# Mutations in a minibinder against a Desulfuromonadales AIG2-like protein

The target was a gamma-glutamylcyclotransferase AIG2-like domain-containing protein from Desulfuromonadales.

Target sequence: MTCETTLLFVYGTLRQGADHSAHQLLKREAKLIARGYMRGRLYEIDDYPGAVWSEAGNDQVVGELYQLLEADSLLETLDDYEEAGENYPEPREYKRCRVTVEREDKTKVVAWCYLYNRPTAGLRSVVSGDWCE

Starting minibinder sequence: NEQEEEDEELEFQLFIQILILQARLRRILRDQTEGAAEQAAATIREIRILLPRYLAVRERREANGGGDDVFFFQ

Computed backbone of the complex, before any changes:
Amino acid sequence: MTCETTLLFVYGTLRQGADHSAHQLLKREAKLIARGYMRGRLYEIDDYPGAVWSEAGNDQVVGELYQLLEADSLLETLDDYEEAGENYPEPREYKRCRVTVEREDKTKVVAWCYLYNRPTAGLRSVVSGDWCE
Amino acid sequence: NEQEEEDEELEFQLFIQILILQARLRRILRDQTEGAAEQAAATIREIRILLPRYLAVRERREANGGGDDVFFFQ
């Protein structure tokens, strides 16, 4: 058996703090456990965000960590919502990746994250890194 | 009870499906790729099938113990 990733890092419309109906996708099958930070940049794509991972510079993306209760089922649903599954044509707007997330107590965990997978040239960056600020 | 649980689950599943379709529609309208109008129309048709079912379940749950149930029983 391989080690299974059971955490999800969300930084946009899935966040509890975003006051967006998409959060309902998490409500029954995931539990908020911590605020977290991923190294990278946050961009505005119309009225929702997209983040890219990067170790360059000091930029961080602010988000929420969730413990998944039924990971396979929920991730399948989220893959459809984000159109990130392999059945969607390339380039997919988001791609589900494992990322390192730093918690406020400085511990690091690996979590699933839907990273923006299209070019970011010309997109407005969210300087704070926090979509809900 | 069993009927209330079935209605709660049905409402939730319909909500999720509609939410996914709304996200899909938003992307189609934004991206404006070839065939977008036809794809948007197809997505709207799916929503139009699901939305009345969703609203009916919500109304039934809100009216549980109310007058609507009495109206349909002879």
């Amino acid at each position: 058996m391989t080690c299974e990733t059971t955490l999800l890092f969300v930084y946009g419309t899935l966040r509890q703090g975003a006051d967006h109906s998409a959060h309902q996708l998490l409500k029954r099958e995931a539990k908020l456990i911590a605020r977290g930070y991923m190294r990278g940049r946050l961009y505005e794509i119309d009225d929702y965000p997209g983040a890219v991972w990067s170790e360059a510079g000091n930029d961080q993306v602010v988000g929420e960590l969730y413990q998944l209760l039924e990971a396979d089922s929920l991730l399948e649903t989220l893959d459809d919502y984000e159109e990130a599954g392999e059945n969607y044509p390339e380039p997919r707007e988001y791609k589900r990746c494992r990322v390192t997330v730093e918690r406020e107590d400085k511990t690091k965990v690996v979590a699933w994250c839907y990273l923006y997978n299209r070019p970011t040239a010309g997109l407005r960056s969210v300087v704070s890194g926090d979509w809900c600020e | 009870n069993e009927q209330e649980e079935e209605d709660e689950e049905l409402e939730f599943q319909l909500f999720i499906q509609i939410l996914i379709l709304q996200a899909r529609l938003r992307r189609i309208l934004r991206d404006q790729t070839e065939g977008a109008a036809e794809q948007a129309a197809a997505t709207i048709r799916e929503i139009r099938i699901l939305l009345p079912r969703y609203l009916a379940v919500r109304e039934r749950r809100e009216a549980n113990g109310g007058g609507d149930d009495v109206f349909f029983f002879q």

All structures and all effects of mutations were predicted computationally, not measured.

## F12I/R24V

With F12I/R24V, the binder's predicted hold on the target loosened sharply. In the starting design, which served as the parent sequence, binder F12 lay against target R28, while binder R24, further along the first helix, only grazed target E83 and Y88. The variant could not be placed reliably on the target, so its contacts were unknown, and the loss could not be assigned to either mutation. Both were discarded.

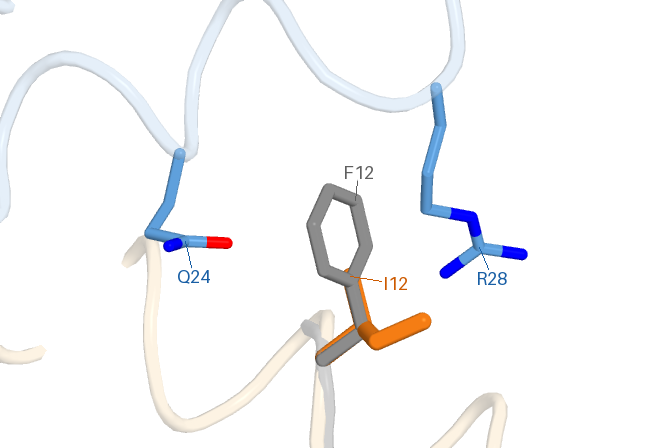
F12I overlaid on the parent pose, with the old side chain in gray, the new one in orange and target Q24 and R28 in blue. Only one of the repeated predictions is pictured each time, with dashes for its possible hydrogen bonds; the description keeps to bonds found in a majority of the models.

## F12V

Relative to the parent sequence, F12V was predicted to be roughly neutral for binding. Valine still rested against target R28, and binder F71 gained a contact with target Q24. The phenyl ring at position 12 therefore appeared dispensable, but removing it brought no clear advantage, and F12 was retained.

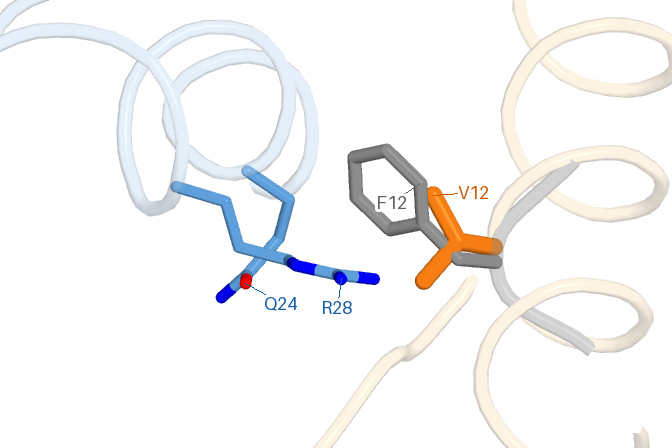
F12V beside target Q24 and R28.

## L19K/R24K

In terms of predicted binding, L19K/R24K was a large step backward and was rejected. Binder L19, in the first helix, had occupied a hydrophobic patch formed by target A22, L25 and Y81. No dependable binding mode emerged for the variant. The cost of burying a charged lysine in that patch was a plausible cause, although the conservative change at position 24 was not tested separately.

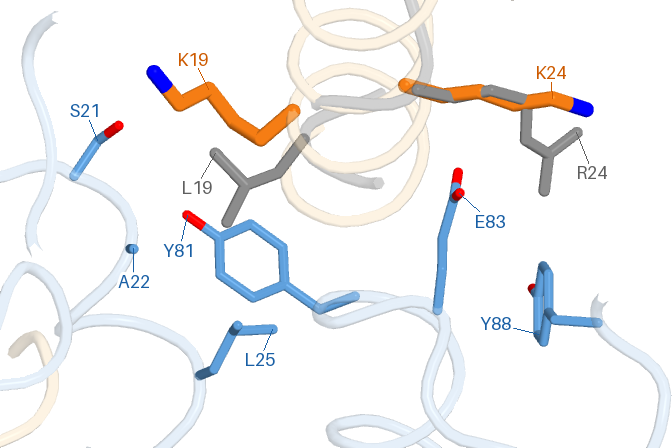
L19K/R24K overlaid on the parent pose, with target A22, L25, Y81, E83 and Y88.

## I16L

Owing to I16L, the modelled complex weakened. Binder I16 had packed against target L25, whereas leucine met target T77 instead, and binder I20, one helical turn away, lost its contact with target D80. Because the two side chains are isomers, the result suggested that shape mattered here as well as hydrophobicity. The β-branched isoleucine was kept.

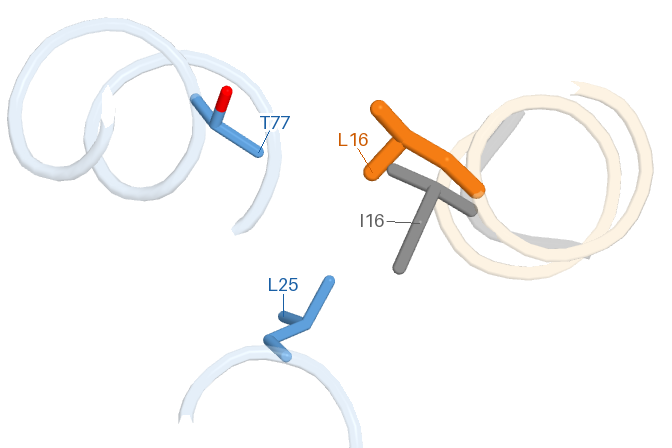
I16L with target L25 and T77.

## R27S

The computed verdict on R27S was reduced binding. Binder R27 had reached from the first helix into an acidic cluster, forming salt bridges with target E82, E83 and E93 and a hydrogen bond to the backbone of target Y81. Serine offered only a hydrogen bond to target E83. It probably lacked both the length and the charge to engage the whole cluster, and R27 remained.

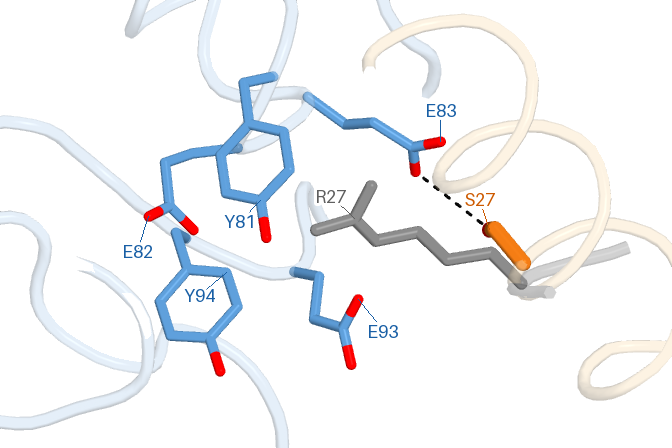
R27S with target Y81, E82, E83 and E93.

## R30K

With R30K, the binder's predicted hold on the target tightened. Binder R30 had made a hydrogen bond to target Y48 and a salt bridge with target E93, but it also sat close to the positive charge of target R118. Lysine only brushed target I45, D46, Y48 and E93, while binder R27 gained a hydrogen bond to the backbone of target E82. Reduced repulsion and a better seated R27 may have outweighed the lost bonds. The variant became the parent sequence.

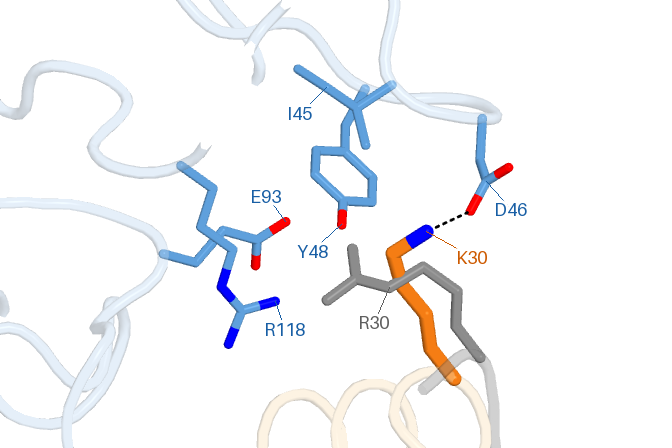
R30K among target I45, D46, Y48, E93 and R118.

## I20F

Relative to the parent sequence, I20F was predicted to be detrimental to binding. Binder I20 had lain against D80 and Y81 on a target helix. Phenylalanine preserved those contacts and added target T77, so the contacts alone did not explain the decline. A rigid ring may have fitted less comfortably between the two helices. The mutation was dropped.

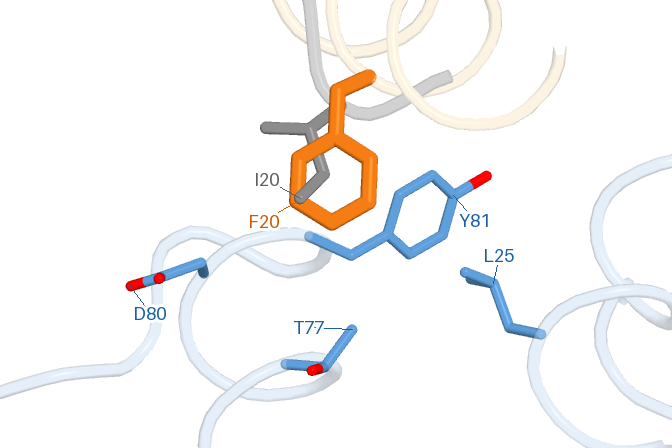
I20F with target L25, T77, D80 and Y81.

## F12I/F15N

In terms of predicted binding, F12I/F15N fell far behind the parent sequence. Isoleucine at binder position 12 still touched target R28, and asparagine replaced the packing of binder F15 on target Q24 with a hydrogen bond. Further along the helix, binder L19 lost contact with target Y81, and binder R24 lost a salt bridge that it made with target E83 in this parent. These distant losses suggested a shift of the helix, which could not be traced to one mutation. Neither was kept.

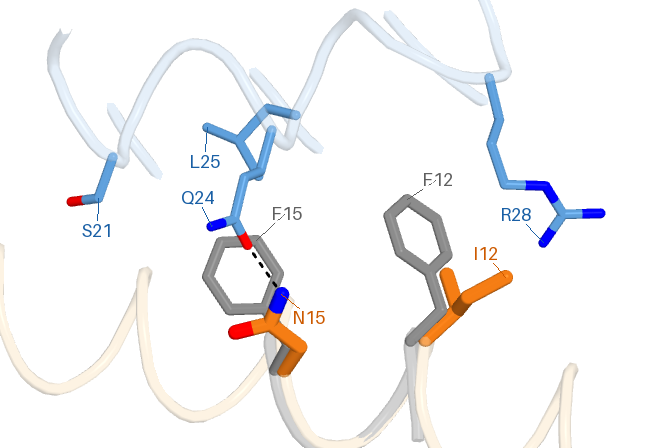
F12I/F15N with target S21, Q24, L25 and R28.

## D31Y/V70Y

Owing to D31Y/V70Y, the modelled complex strengthened. Binder D31, in the first helix, had formed a salt bridge with target R118. Tyrosine instead packed against target E93 and R118 and hydrogen-bonded to E93, while removing a negative charge from the vicinity of the acidic cluster. Binder position 70, in a loop, made no persistent target contact before or after. The contacts thus pointed toward position 31, although this variant did not separate the two effects. Both mutations joined R30K in the parent sequence.

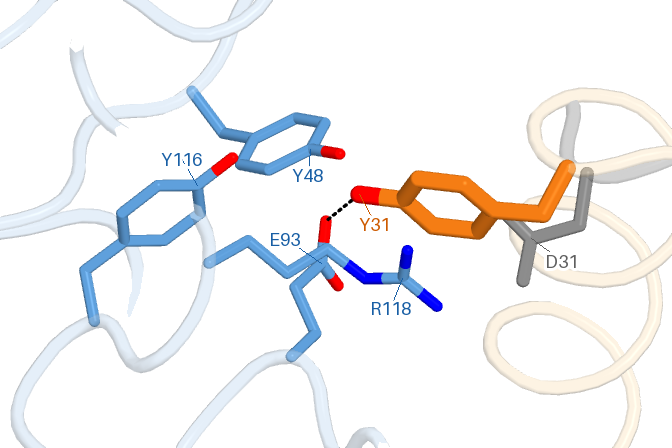
D31Y with target Y48, E93, Y116 and R118.

## E8L/E9Y

The computed verdict on E8L/E9Y was essentially unchanged binding. Early in the first helix, binder E9 had formed a salt bridge with target R28, which binder E8 only skimmed. Neither replacement engaged the target consistently, and binder I16 lost its contact with target L25. The salt bridge may have contributed little, as is common for ion pairs exposed to water. The glutamates were retained.

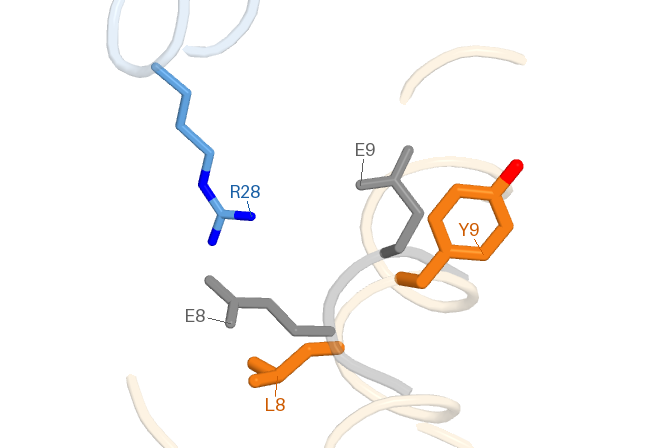
E8L/E9Y with target R28.

## R24M/R27I

With R24M/R27I, the binder's predicted hold loosened greatly, and its position on the target became uncertain. In the parent sequence, binder R24 paired with target E83, while binder R27 formed salt bridges with target E82 and E93 and hydrogen bonds to the target backbone at Y81 and E82. Nonpolar side chains can supply neither kind of interaction. The result agreed with R27S, though the share due to R24M was unknown, and the variant was rejected.

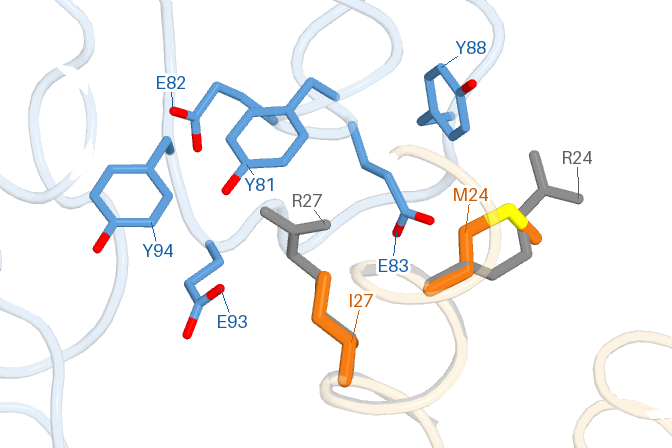
R24M/R27I overlaid on the parent pose, with target Y81, E82, E83 and E93.

## F15A

Relative to the parent sequence, F15A was predicted to be about neutral for binding. Binder F15 had covered target S21 and Q24, whereas alanine made no lasting contact. Packing a ring against these polar residues apparently added little. This also suggested that loss of the ring alone did not account for the F12I/F15N result, although the parents differed. F15 stayed in place.

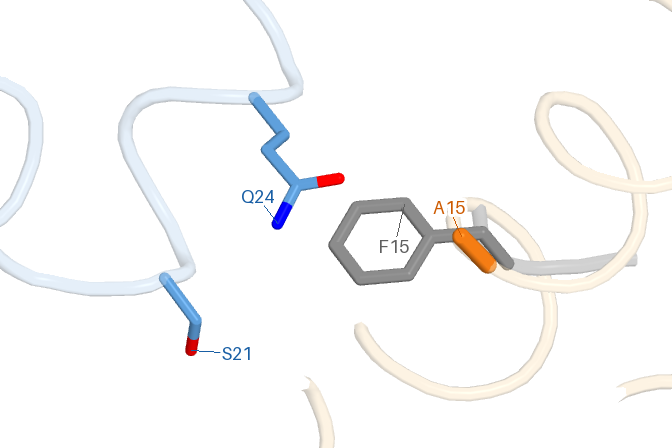
F15A with target S21 and Q24.

## F12V in the R30K/D31Y/V70Y background

In terms of predicted binding, F12V was again neither a gain nor a loss. As in the starting design, valine maintained the contact with target R28, and binder F71 came to rest on target Q24. The intervening mutations had evidently not altered the tolerance for a smaller side chain here. The parent sequence was unchanged.

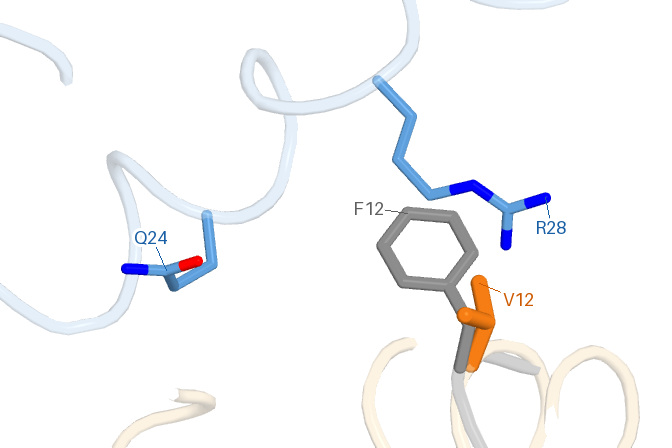
F12V with target Q24 and R28.

## Y31Q

Owing to Y31Q, the modelled complex weakened markedly. Glutamine lost the tyrosine's hydrogen bond and packing with target E93 and made only glancing contact with target R118. A new hydrogen bond from binder K30 to target Y48 did not compensate. Because binder Y70 was still present, this variant isolated the importance of Y31, whose flat ring probably provided a packing surface that a flexible amide could not. Y31 was kept.

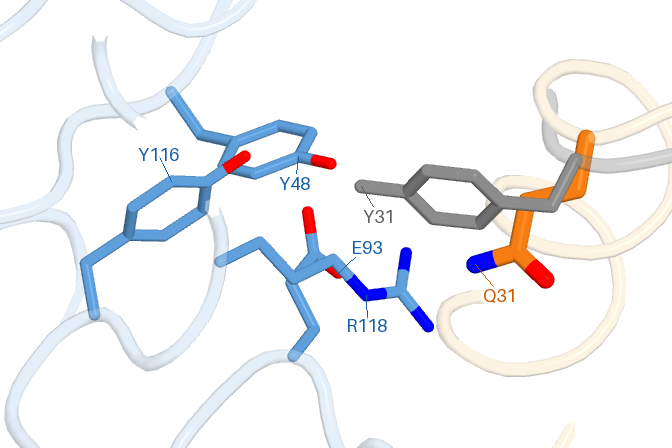
Y31Q with target Y48, E93, Y116 and R118.

## R26K/K30I

The computed verdict on R26K/K30I was little change in binding. In this parent, binder R26 scarcely reached target Y48, and binder K30 formed a salt bridge with D46 in the same target loop. In the variant, K26 packed against target D47 and Y48 and paired with the charge of D47, while I30 lay against target D46 and Y48. Binder R27 also gained packing with target E93, and binder Y31 a hydrogen bond to target Y116. One salt bridge may simply have replaced another, but the added contacts brought no clear benefit, and the mutations were not adopted.

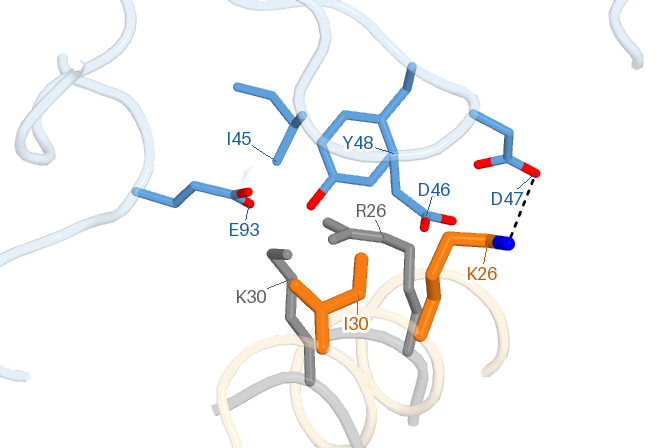
R26K/K30I with target I45, D46, D47, Y48 and E93.

## L19S/I20Y

With L19S/I20Y, the binder's predicted hold loosened severely, and no trustworthy arrangement of the complex was obtained. Binder L19 and I20 had together covered target A22, L25, D80 and Y81. Serine would be expected to leave the hydrophobic patch unfilled, while tyrosine introduced a ring where phenylalanine had already been unfavorable. Either or both could have caused the loss, and both were discarded.

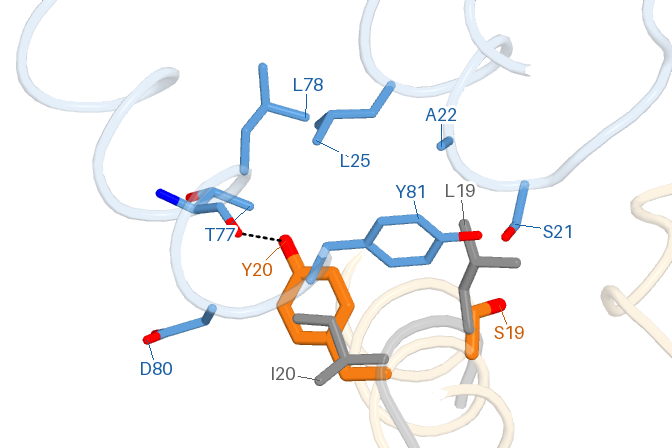
L19S/I20Y with target A22, L25, T77, D80 and Y81.

## F12Y

Relative to the parent sequence, F12Y was predicted to be beneficial for binding. Tyrosine preserved the packing on target R28, extended it to target L25 and E29, and formed a hydrogen bond with E29. Binder E8 also gained a salt bridge with target R28. Since phenylalanine had done no better than valine, the gain probably came from the hydroxyl, which the ring held within reach of the carboxylate. F12Y was carried into the parent sequence.

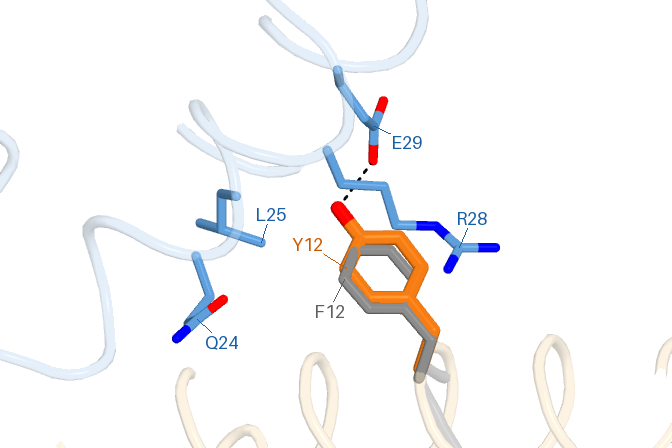
F12Y with target Q24, L25, R28 and E29.

## L19Y

In terms of predicted binding, L19Y was a major step backward. Tyrosine retained the contacts with target A22, L25 and Y81, reached target S21 and hydrogen-bonded to the backbone of A22. Binder D69 also gained a backbone hydrogen bond with target H20. However, binder Y12 lost its packing on target L25 and its hydrogen bond to target E29, and binder E8 lost its salt bridge with target R28. The larger ring may have displaced the early part of the helix. L19 was retained.

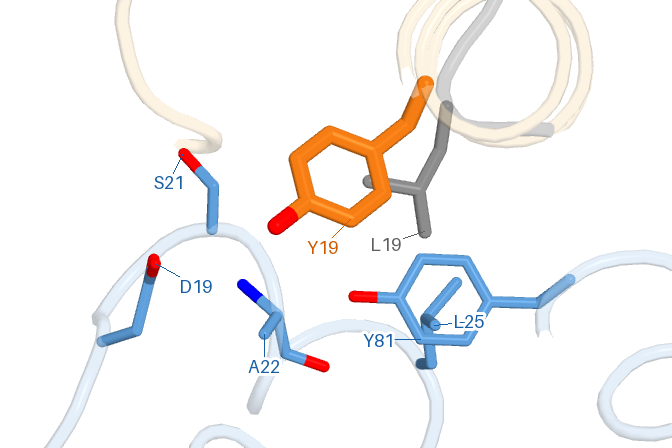
L19Y in the binder with target D19, S21, A22, L25 and Y81.

## F12Y/R30K/D31Y/V70Y

The best design overall carried F12Y/R30K/D31Y/V70Y. It was predicted to bind far better than the starting design, and its interface was modelled with confidence. In this complex, binder Y70 packed against target Q24 and hydrogen-bonded to target R28, although its contribution was never tested alone.

Final sequence: NEQEEEDEELEYQLFIQILILQARLRRILKYQTEGAAEQAAATIREIRILLPRYLAVRERREANGGGDDYFFFQ

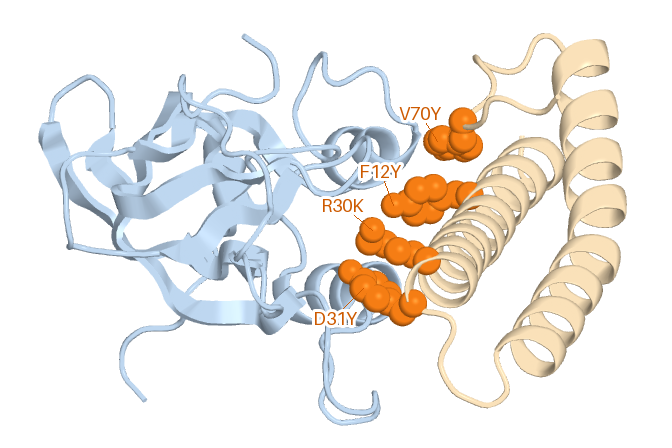
The whole final complex, with the target in pale blue, the binder in pale orange and the side chains of F12Y/R30K/D31Y/V70Y as orange spheres.

## Features favored by the predictions

The predictions favored a binder helix with a compact aliphatic center, in which I16, L19 and I20 met target A22, L25, D80 and Y81. At one end, they favored a long, positive side chain, R27, for the target's acidic cluster of E82, E83 and E93, and a tyrosine at position 31 against target E93 and R118. Lysine was preferred to arginine at binder position 30. At the other end, they favored a tyrosine at position 12 that could reach target E29. Binder positions 8, 9, 15 and 26 tolerated the replacements tried.

The predictions disfavored aromatic rings at binder positions 19 and 20, leucine at 16, serine at 27 and glutamine at 31. Every variant that put lysine or serine at position 19, replaced R24 or contained F12I also fared far worse, though each carried a second mutation. Additional contacts were not enough in themselves: the modelled interface favored tyrosines toward its ends and closely fitting aliphatic side chains at its center.